Mutating a minibinder against LprC

The target was lipoprotein LprC from Mycobacterium.

Target sequence: MTTDILAKTVGADPLDIQSTFVGAICRWQAANPAGLIDITRFWFEQGSLANERKVAEGLKYQIESRSIAGVQSIVMRPNDPNGSCGVASDAAGVVGWWVNPQAPGIDACAQAIKLMELTLSTNS

Starting minibinder: NSKEEKVRFLKEIAKSAIRLAKDEESKKVAKKILKLLEKGFKPENYSEEVLERVIYILASTPPNDWRTIADVLKEAIAKSVEAQFKALEKLANQ

This is the structural model for those sequences.
């Protein structure tokens, strides 16, 4: 995932994106006209979708099963007024995206799903 | 030093949570986590995987939900193969 593709997906200027990559975790802080967005990608090669479902259940997130690019996935919705949303997919362990807006007005689930589609389709 | 880089990343996430949380209990929890990370936390006692799972949990949890992050950390640590993040678990139980 390049900074340019990520910026396009979340409606941000690529010059205003800060990125940090630490092991299995990638994080971006992006600026959208509606406000700042924190974006996190994780990939745990020894993880599982079942474990991610259990963690989300413990957090009492709303969980929806979905197929993304032909891969079994879940959508996770916390009770966040800013509309934070995460997606996890059963791919070589588990891969996931979180979009955490700092203000309301952004469809974070649509952005997280699109980021996952790009991730899974680019590697096919 | 990759563990030290992960601790620096954890500190940045906690600082962001303090700034962004509007819920006073969530802000209080975020301050306690930052204080632990700055004083007494020994990253060499934990595997890279455990540190990365804590980073994921803190980074993905909305700031106003940090009041419940204690339960999250208990669950994630208990299910980790190397659930050695005892200092955060201890804070989560207070």
């Amino acid at each position: 995932m390049t900074t340019d593709i990520l910026a396009k997906t979340v409606g941000a200027d690529p010059l205003d994106i800060q990125s940090t990559f630490v092991g299995a975790i990638c994080r971006w802080q992006a600026a959208n006209p509606a406000g700042l967005i924190d974006i996190t990608r994780f990939w745990f090669e020894q993880g599982s979708l079942a474990n991610e479902r259990k963690v989300a259940e413990g957090l009492k997130y709303q969980i929806e099963s979905r197929s993304i690019a032909g891969v079994q996935s879940i959508v996770m919705r916390p009770n966040d007024p800013n509309g934070s949303c995460g997606v996890a997919s059963d791919a070589a362990g588990v891969v996931g995206w979180w979009v955490n807006p700092q203000a309301p007005g952004i469809d974070a689930c649509a952005q997280a799903i699109k980021l996952m589609e790009l991730t899974l389709s680019t590697n096919s | 030093n990759s563990k030290e880089e992960k601790v620096r990343f954890l500190k940045e996430i906690a600082k962001s949570a303090i700034r962004l949380a509007k819920d006073e209990e969530s802000k209080k929890v975020a301050k306690k986590i930052l204080k632990l990370l700055e004083k007494g936390f020994k990253p060499e006692n934990y595997s890279e995987e455990v540190l990365e799972r804590v980073i994921y949990i803190l980074a993905s949890t909305p700031p106003n939900d940090w009041r419940t992050i204690a339960d999250v950390l208990k669950e994630a640590i208990a299910k980790s193969v190397e659930a050695q993040f005892k200092a955060l678990e201890k804070l989560a139980n207070q």

All structures and effects here were computed, not measured, with each outcome drawn from a comparison of predicted interfaces.

Round 1 made the mutations E5Q, I13M and L20F, which together were predicted to be detrimental to binding. In the binder's first helix, Gln5 stayed at the fringe of the interface, Met13 reached the target's Arg27, and Phe20 added the target's Leu36 to an existing contact with Gln102. However, the binder's Glu52 lost its hydrogen bond to the backbone of the target's Ala24, which may have outweighed the extra packing. The starting design remained the running best.

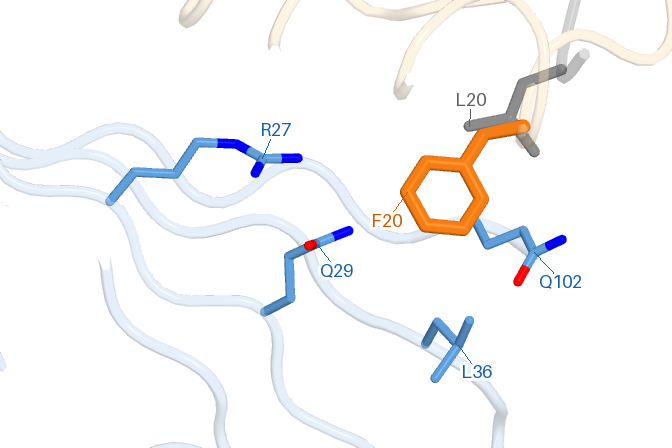
L20F near the target's Arg27, Leu36 and Gln102, with the old side chain in gray, the new one in orange and target residues in blue. Here and below, any dashes link polar atoms that lie close in one sampled model; the text goes by what most predictions agree on, which may be fewer bonds.

In round 2, the E52D variant won on predicted affinity and became the running best. Like glutamate, aspartate at this spot in the third helix lay against the target's Gly23 and Ala24 and hydrogen-bonded to the Ala24 backbone. The contacts alone do not explain the gain, though a shorter side chain may give up less freedom in making the same bond.

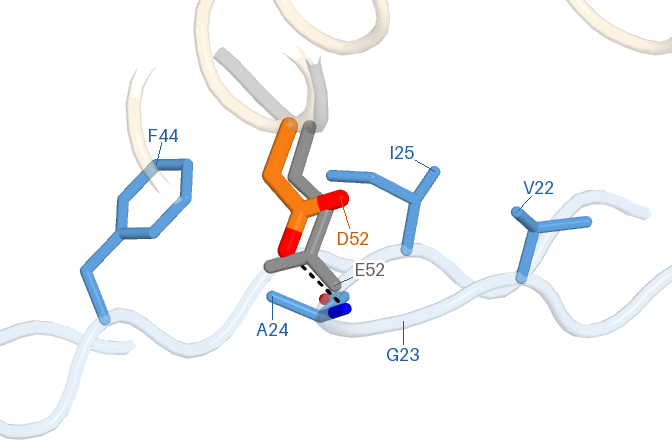
E52D beside the target's Gly23 and Ala24.

Round 3 tried D52I, which was predicted to weaken binding sharply. Isoleucine left the target's Gly23–Ala24 loop and settled against Ile25 and Phe44. A hydrocarbon side chain cannot hydrogen-bond to a backbone, and the new hydrophobic contacts apparently made a poor substitute.

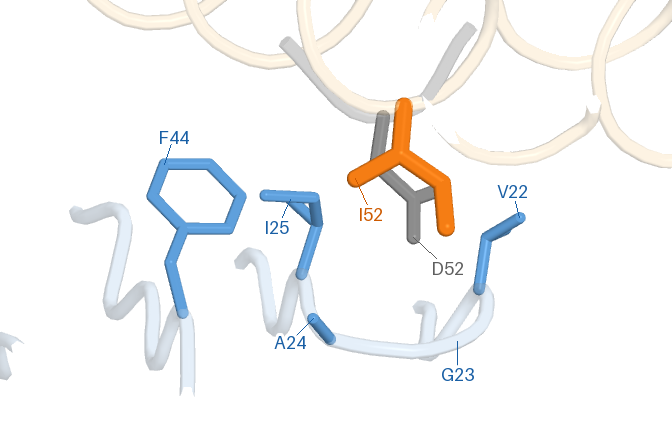
D52I among the target's Gly23, Ala24, Ile25 and Phe44.

Round 4 combined K6F, L20V and D52E, and the set underperformed the running best in the predictions. Phe6 and Val20 kept their predecessors' target partners, Val22 and Gln102 respectively. Glu52 held the bond to the target's Ala24 but lost touch with Gly23. Undoing the mutation from round 2 plausibly contributed to the loss.

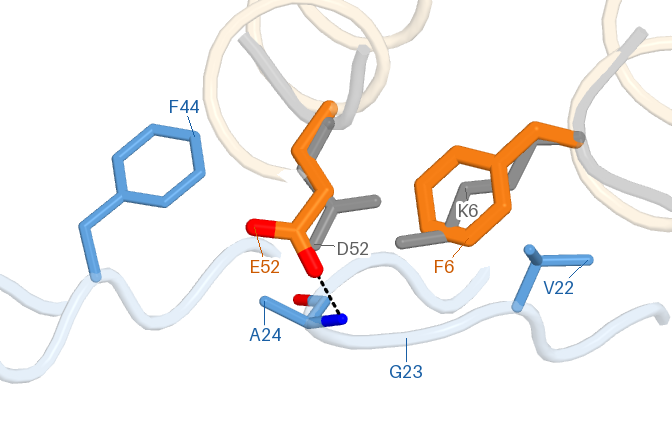
D52E and K6F near the target's Val22, Gly23 and Ala24.

In round 5, S60E was predicted to be highly detrimental to binding. Ser60, in the third helix, had rested against the target's Trp98 and made a backbone hydrogen bond to Asn100. With glutamate, the complex could not be modelled reliably, so there were no new contacts to interpret. A longer, charged side chain may have been hard to fit in this binding orientation.

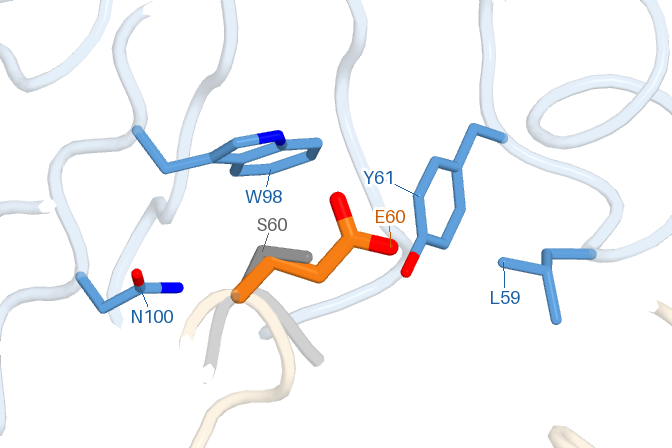
S60E with the target's Tyr61, Trp98 and Asn100.

In round 6, the variant carrying S60Y and D65L lost heavily on predicted affinity. Again, the binder's placement was uncertain. Asp65, in the fourth helix, had only grazed the target's Pro78 and Asn79, so the bulky ring replacing Ser60 was the likelier cause, although the two were not tested separately.

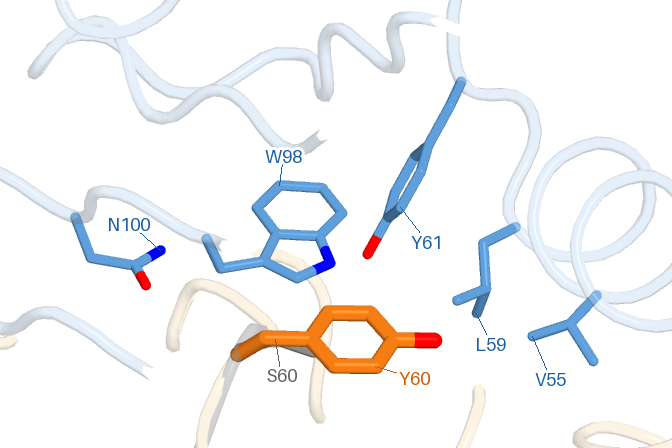
S60Y with the target's Leu59, Tyr61, Trp98 and Asn100.

Round 7 introduced I13V, S60N and D65S, which were predicted to weaken binding greatly. Val13 had no lasting contact, and Ser65 was peripheral. Asn60 touched the target's Trp98 and hydrogen-bonded to Thr40, but the backbone bond to Asn100 was gone. That may have been a poor trade, even with the binder's Asn1 newly engaging the target's Val22 and Gly23.

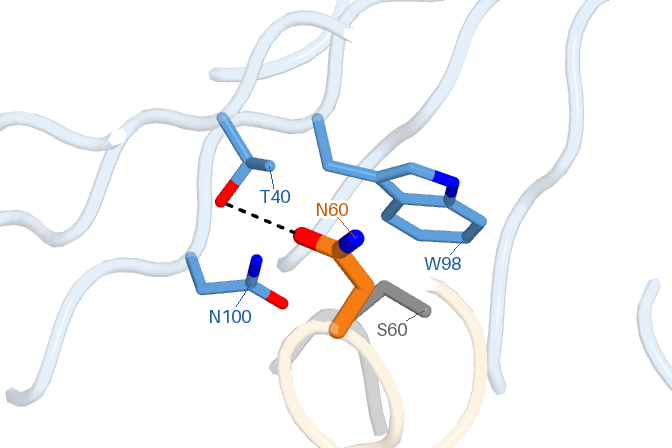
S60N with the target's Thr40, Trp98 and Asn100.

Round 8 paired E5D with D52G, and the prediction fell far below the running best. Asp5 drew back from the target's Val22, while Gly52 had no side chain to bond with the Ala24 backbone. This echoed round 3, and glycine may also have destabilized the helix.

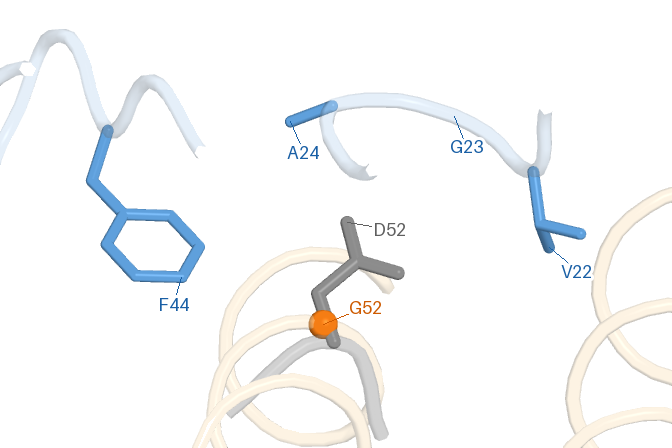
D52G beside the target's Val22, Gly23 and Ala24.

In round 9, Y56W and P62L were predicted to be very harmful to binding. Trp56, in the third helix, kept tyrosine's contacts with the target's Phe42, Phe44 and Trp98 and its hydrogen bond to the target's Glu52. It added Thr40 but lost a bond to Trp98. Leu62, in the following loop, retained proline's partners. The binder's Ser60 also lost its backbone bond to the target's Asn100, perhaps because the larger ring or the altered loop displaced it.

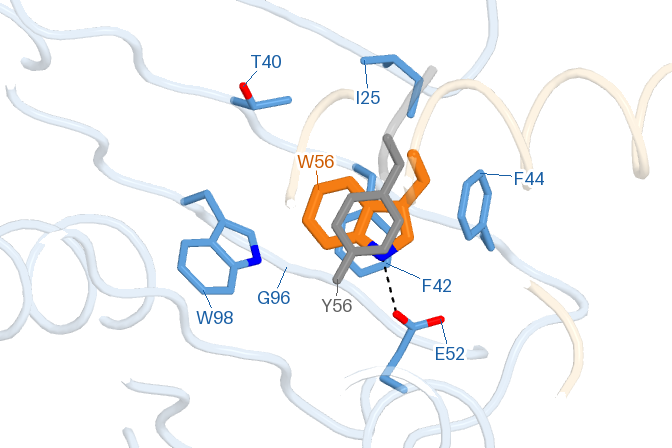
Y56W among the target's Thr40, Phe42, Phe44, Glu52 and Trp98.

In round 10, the R53H, T61I and P62D variant lost by a wide margin on predicted affinity. His53 still met the target's Phe44 but, being shorter and mostly neutral, lacked arginine's salt bridge to the target's Glu52. Asp62 abandoned the target's Pro78 and Asp80, possibly repelled by the latter's negative charge. New contacts, including one between Ile61 and the target's Leu59, did not compensate.

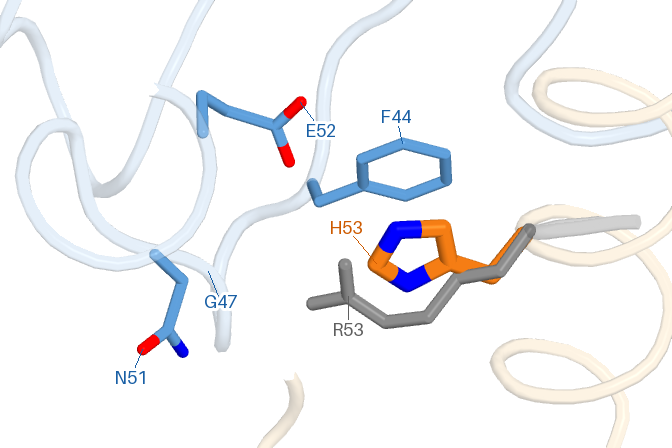
R53H near the target's Phe44 and Glu52.

Round 11 tested L20R and Q94N, which were predicted to strengthen binding, and both were carried forward. Arg20 kept leucine's contact with the target's Gln102 and added a salt bridge to Asp38, despite coming close to the positively charged Arg27. Residue 94, at the binder's tail, made no stable contact before or after, so the salt bridge was the most plausible source of the gain.

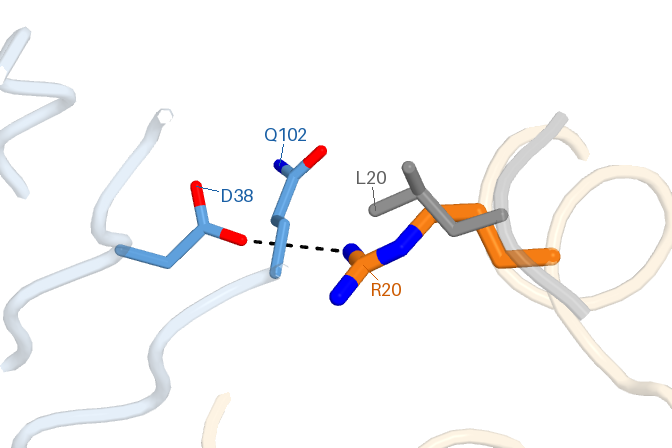
L20R with the target's Asp38 and Gln102.

Round 12 brought together F9M, Y56L and S60E, which roughly matched the running best in the predictions and were not kept. The binder shifted on the target. Met9 added the target's Ile25 to phenylalanine's contacts with Thr20, Val22 and Arg27. Leu56 stayed on the target's Phe42 and Phe44 without tyrosine's hydrogen bond, and Glu60 bonded to the target's Tyr61 and Trp98. The backbone bonds involving Ala24 and Asn100 disappeared. Glutamate at 60 was thus tolerated here, unlike in round 5, perhaps because the smaller Leu56 allowed a different fit.

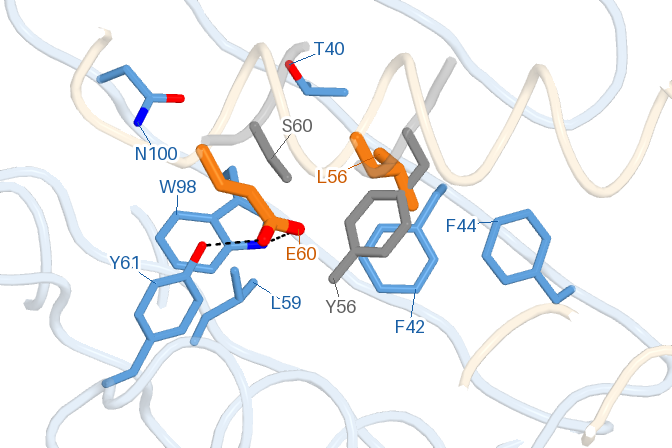
Y56L and S60E with the target's Phe42, Phe44, Tyr61 and Trp98.

In round 13, R20M and I55L were predicted to be detrimental to binding. Leu55, in the third helix, kept the target's Ile25 and added Val22. Uncharged Met20 still reached the target's Gln102 but gave up the salt bridge to Asp38, consistent with that charge pair having helped in round 11.

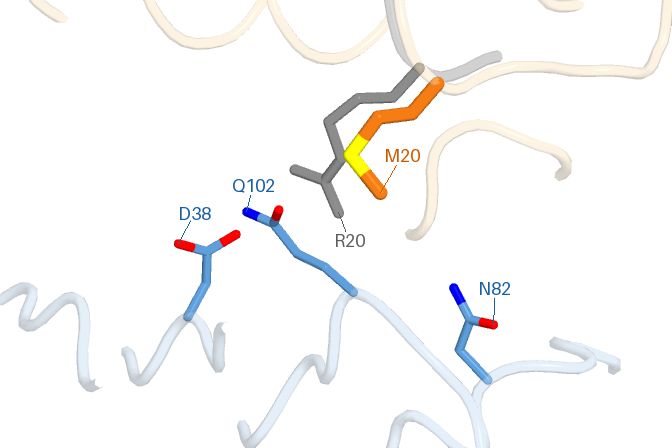
R20M with the target's Asp38 and Gln102.

In round 14, the S16Q, S60T and P62I variant won on predicted affinity and became the running best. Gln16, in the first helix, hydrogen-bonded to the target's Arg27, which serine had not reached. Thr60 preserved the contact with the target's Trp98 and the backbone bond to Asn100 while adding Thr40, a plausible use for one extra methyl group. Ile62 kept the target's Asp80 but not Pro78, and Arg20 gained a hydrogen bond to the target's Gln102. The credit could not be divided among the mutations.

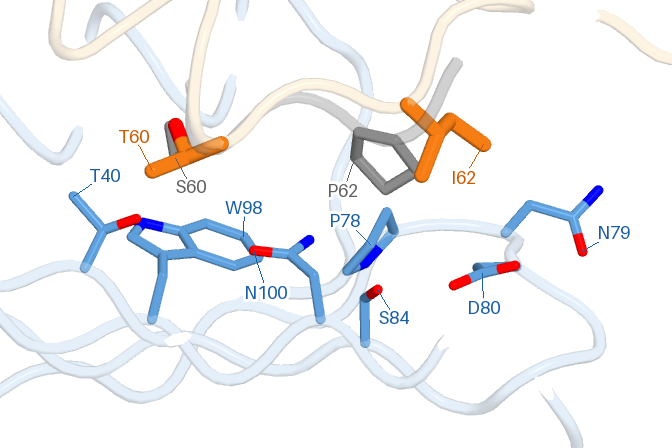
P62I and S60T with the target's Thr40, Asp80, Trp98 and Asn100.

Round 15 tried I55L, L58V and F85V, which were predicted to weaken binding. Leu55 met the target's Ile25 just as isoleucine had, and positions 58 and 85 stayed out of the interface. The binder's Tyr56 traded packing against the target's Glu52 for contact with Trp98. These contacts offered no clear explanation, though smaller side chains may have loosened the binder's own core.

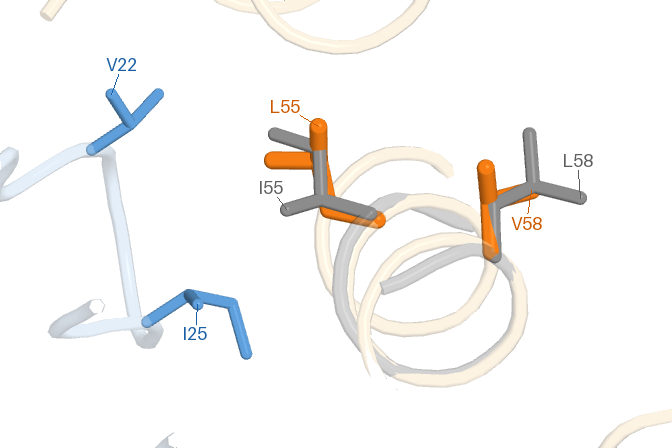
I55L and L58V, with the target's Val22 and Ile25.

Round 16 combined K11I, L58V and I62P, and the set was predicted to underperform the running best. Positions 11 and 58 stayed clear of the target, while Pro62 regained the target's Pro78 alongside Asp80. The contacts did not account for the loss. L58V was shared with round 15, and valine suits helices less well than leucine, but it was never tested alone.

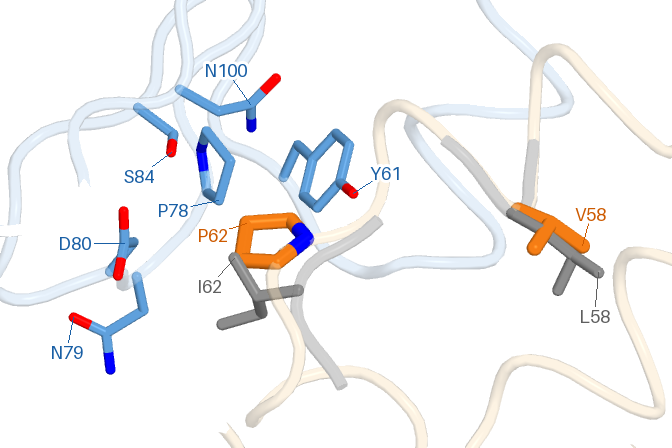
I62P and L58V, with the target's Pro78, Asp80 and Asn100.

In round 17, F9I, D52E and A59R were predicted to be strongly detrimental to binding. Ile9 kept only the target's Val22, losing Thr20 and Arg27. Glu52 retained its bond to the target's Ala24 backbone but made less contact with that loop. Arg59 put a positive charge against the target's Arg27, while the hydrogen bonds from Gln16 to Arg27 and from Arg20 to Gln102 vanished. Repulsion and lost packing probably both contributed.

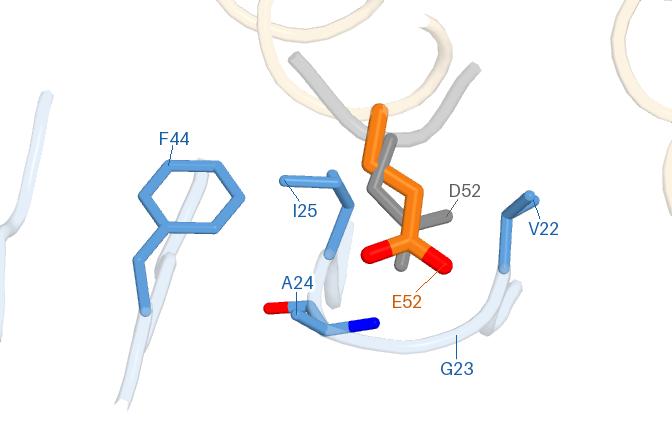
D52E beside the target's Gly23, Ala24 and Ile25.

In round 18, the D65Q variant about tied on predicted affinity and was not kept. Gln65 turned a glancing contact into a hydrogen bond with the backbone of the target's Leu59. Meanwhile, Val72 lost its contact with Leu59, Tyr56 its packing against the target's Glu52, and Arg20 its bond to Gln102, so the changes may have cancelled out.

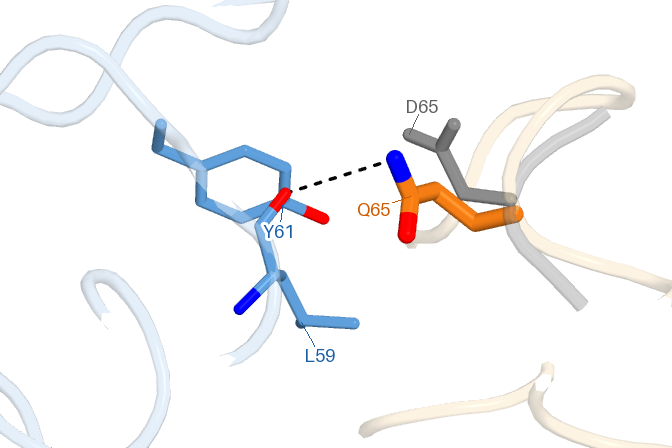
D65Q near the target's Leu59 and Tyr61.

The best design overall came from round 14 and carried S16Q, L20R, E52D, S60T, P62I and Q94N. It had a confidently modelled interface and was predicted to bind far better than the start.

Final sequence: NSKEEKVRFLKEIAKQAIRRAKDEESKKVAKKILKLLEKGFKPENYSEEVLDRVIYILATTIPNDWRTIADVLKEAIAKSVEAQFKALEKLANN

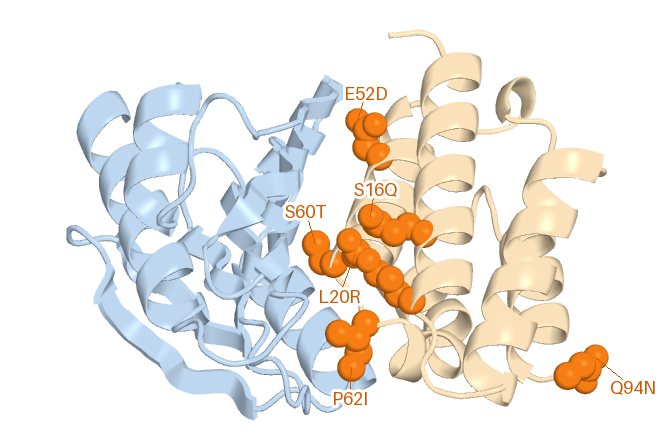
The final complex, with the target in pale blue, the binder in pale orange and side chains that differ from the start as orange spheres.

For this target, the predictions favor a third helix anchored by polar bonds. Position 52 does best with aspartate, bonded to the target's Ala24 backbone, and position 60 with a small serine or threonine that sits against Trp98 and preserves the backbone bond to Asn100. Between them, the favored design has Arg53 and Tyr56, which combine packing around the target's Phe44 with polar bonds to its Glu52, and Ile55 against the target's Ile25.

On the first helix, the predictions favor a large hydrophobic residue at 9 to span the target's Thr20, Val22 and Arg27, glutamine at 16 to bond with Arg27, and arginine at 20 to pair with Asp38. Ile62 by the target's Asp80, Val72 against Leu59 and a salt bridge from Glu75 to Lys54 complete the modelled interface.

The predictions argue against isoleucine or glycine at 52, and against larger residues at 60 unless the surroundings change too. With less certainty, since these came in combinations, they also disfavor tryptophan at 56, a positive charge at 59, a negative charge at 62 and trimming hydrophobic residues away from the interface.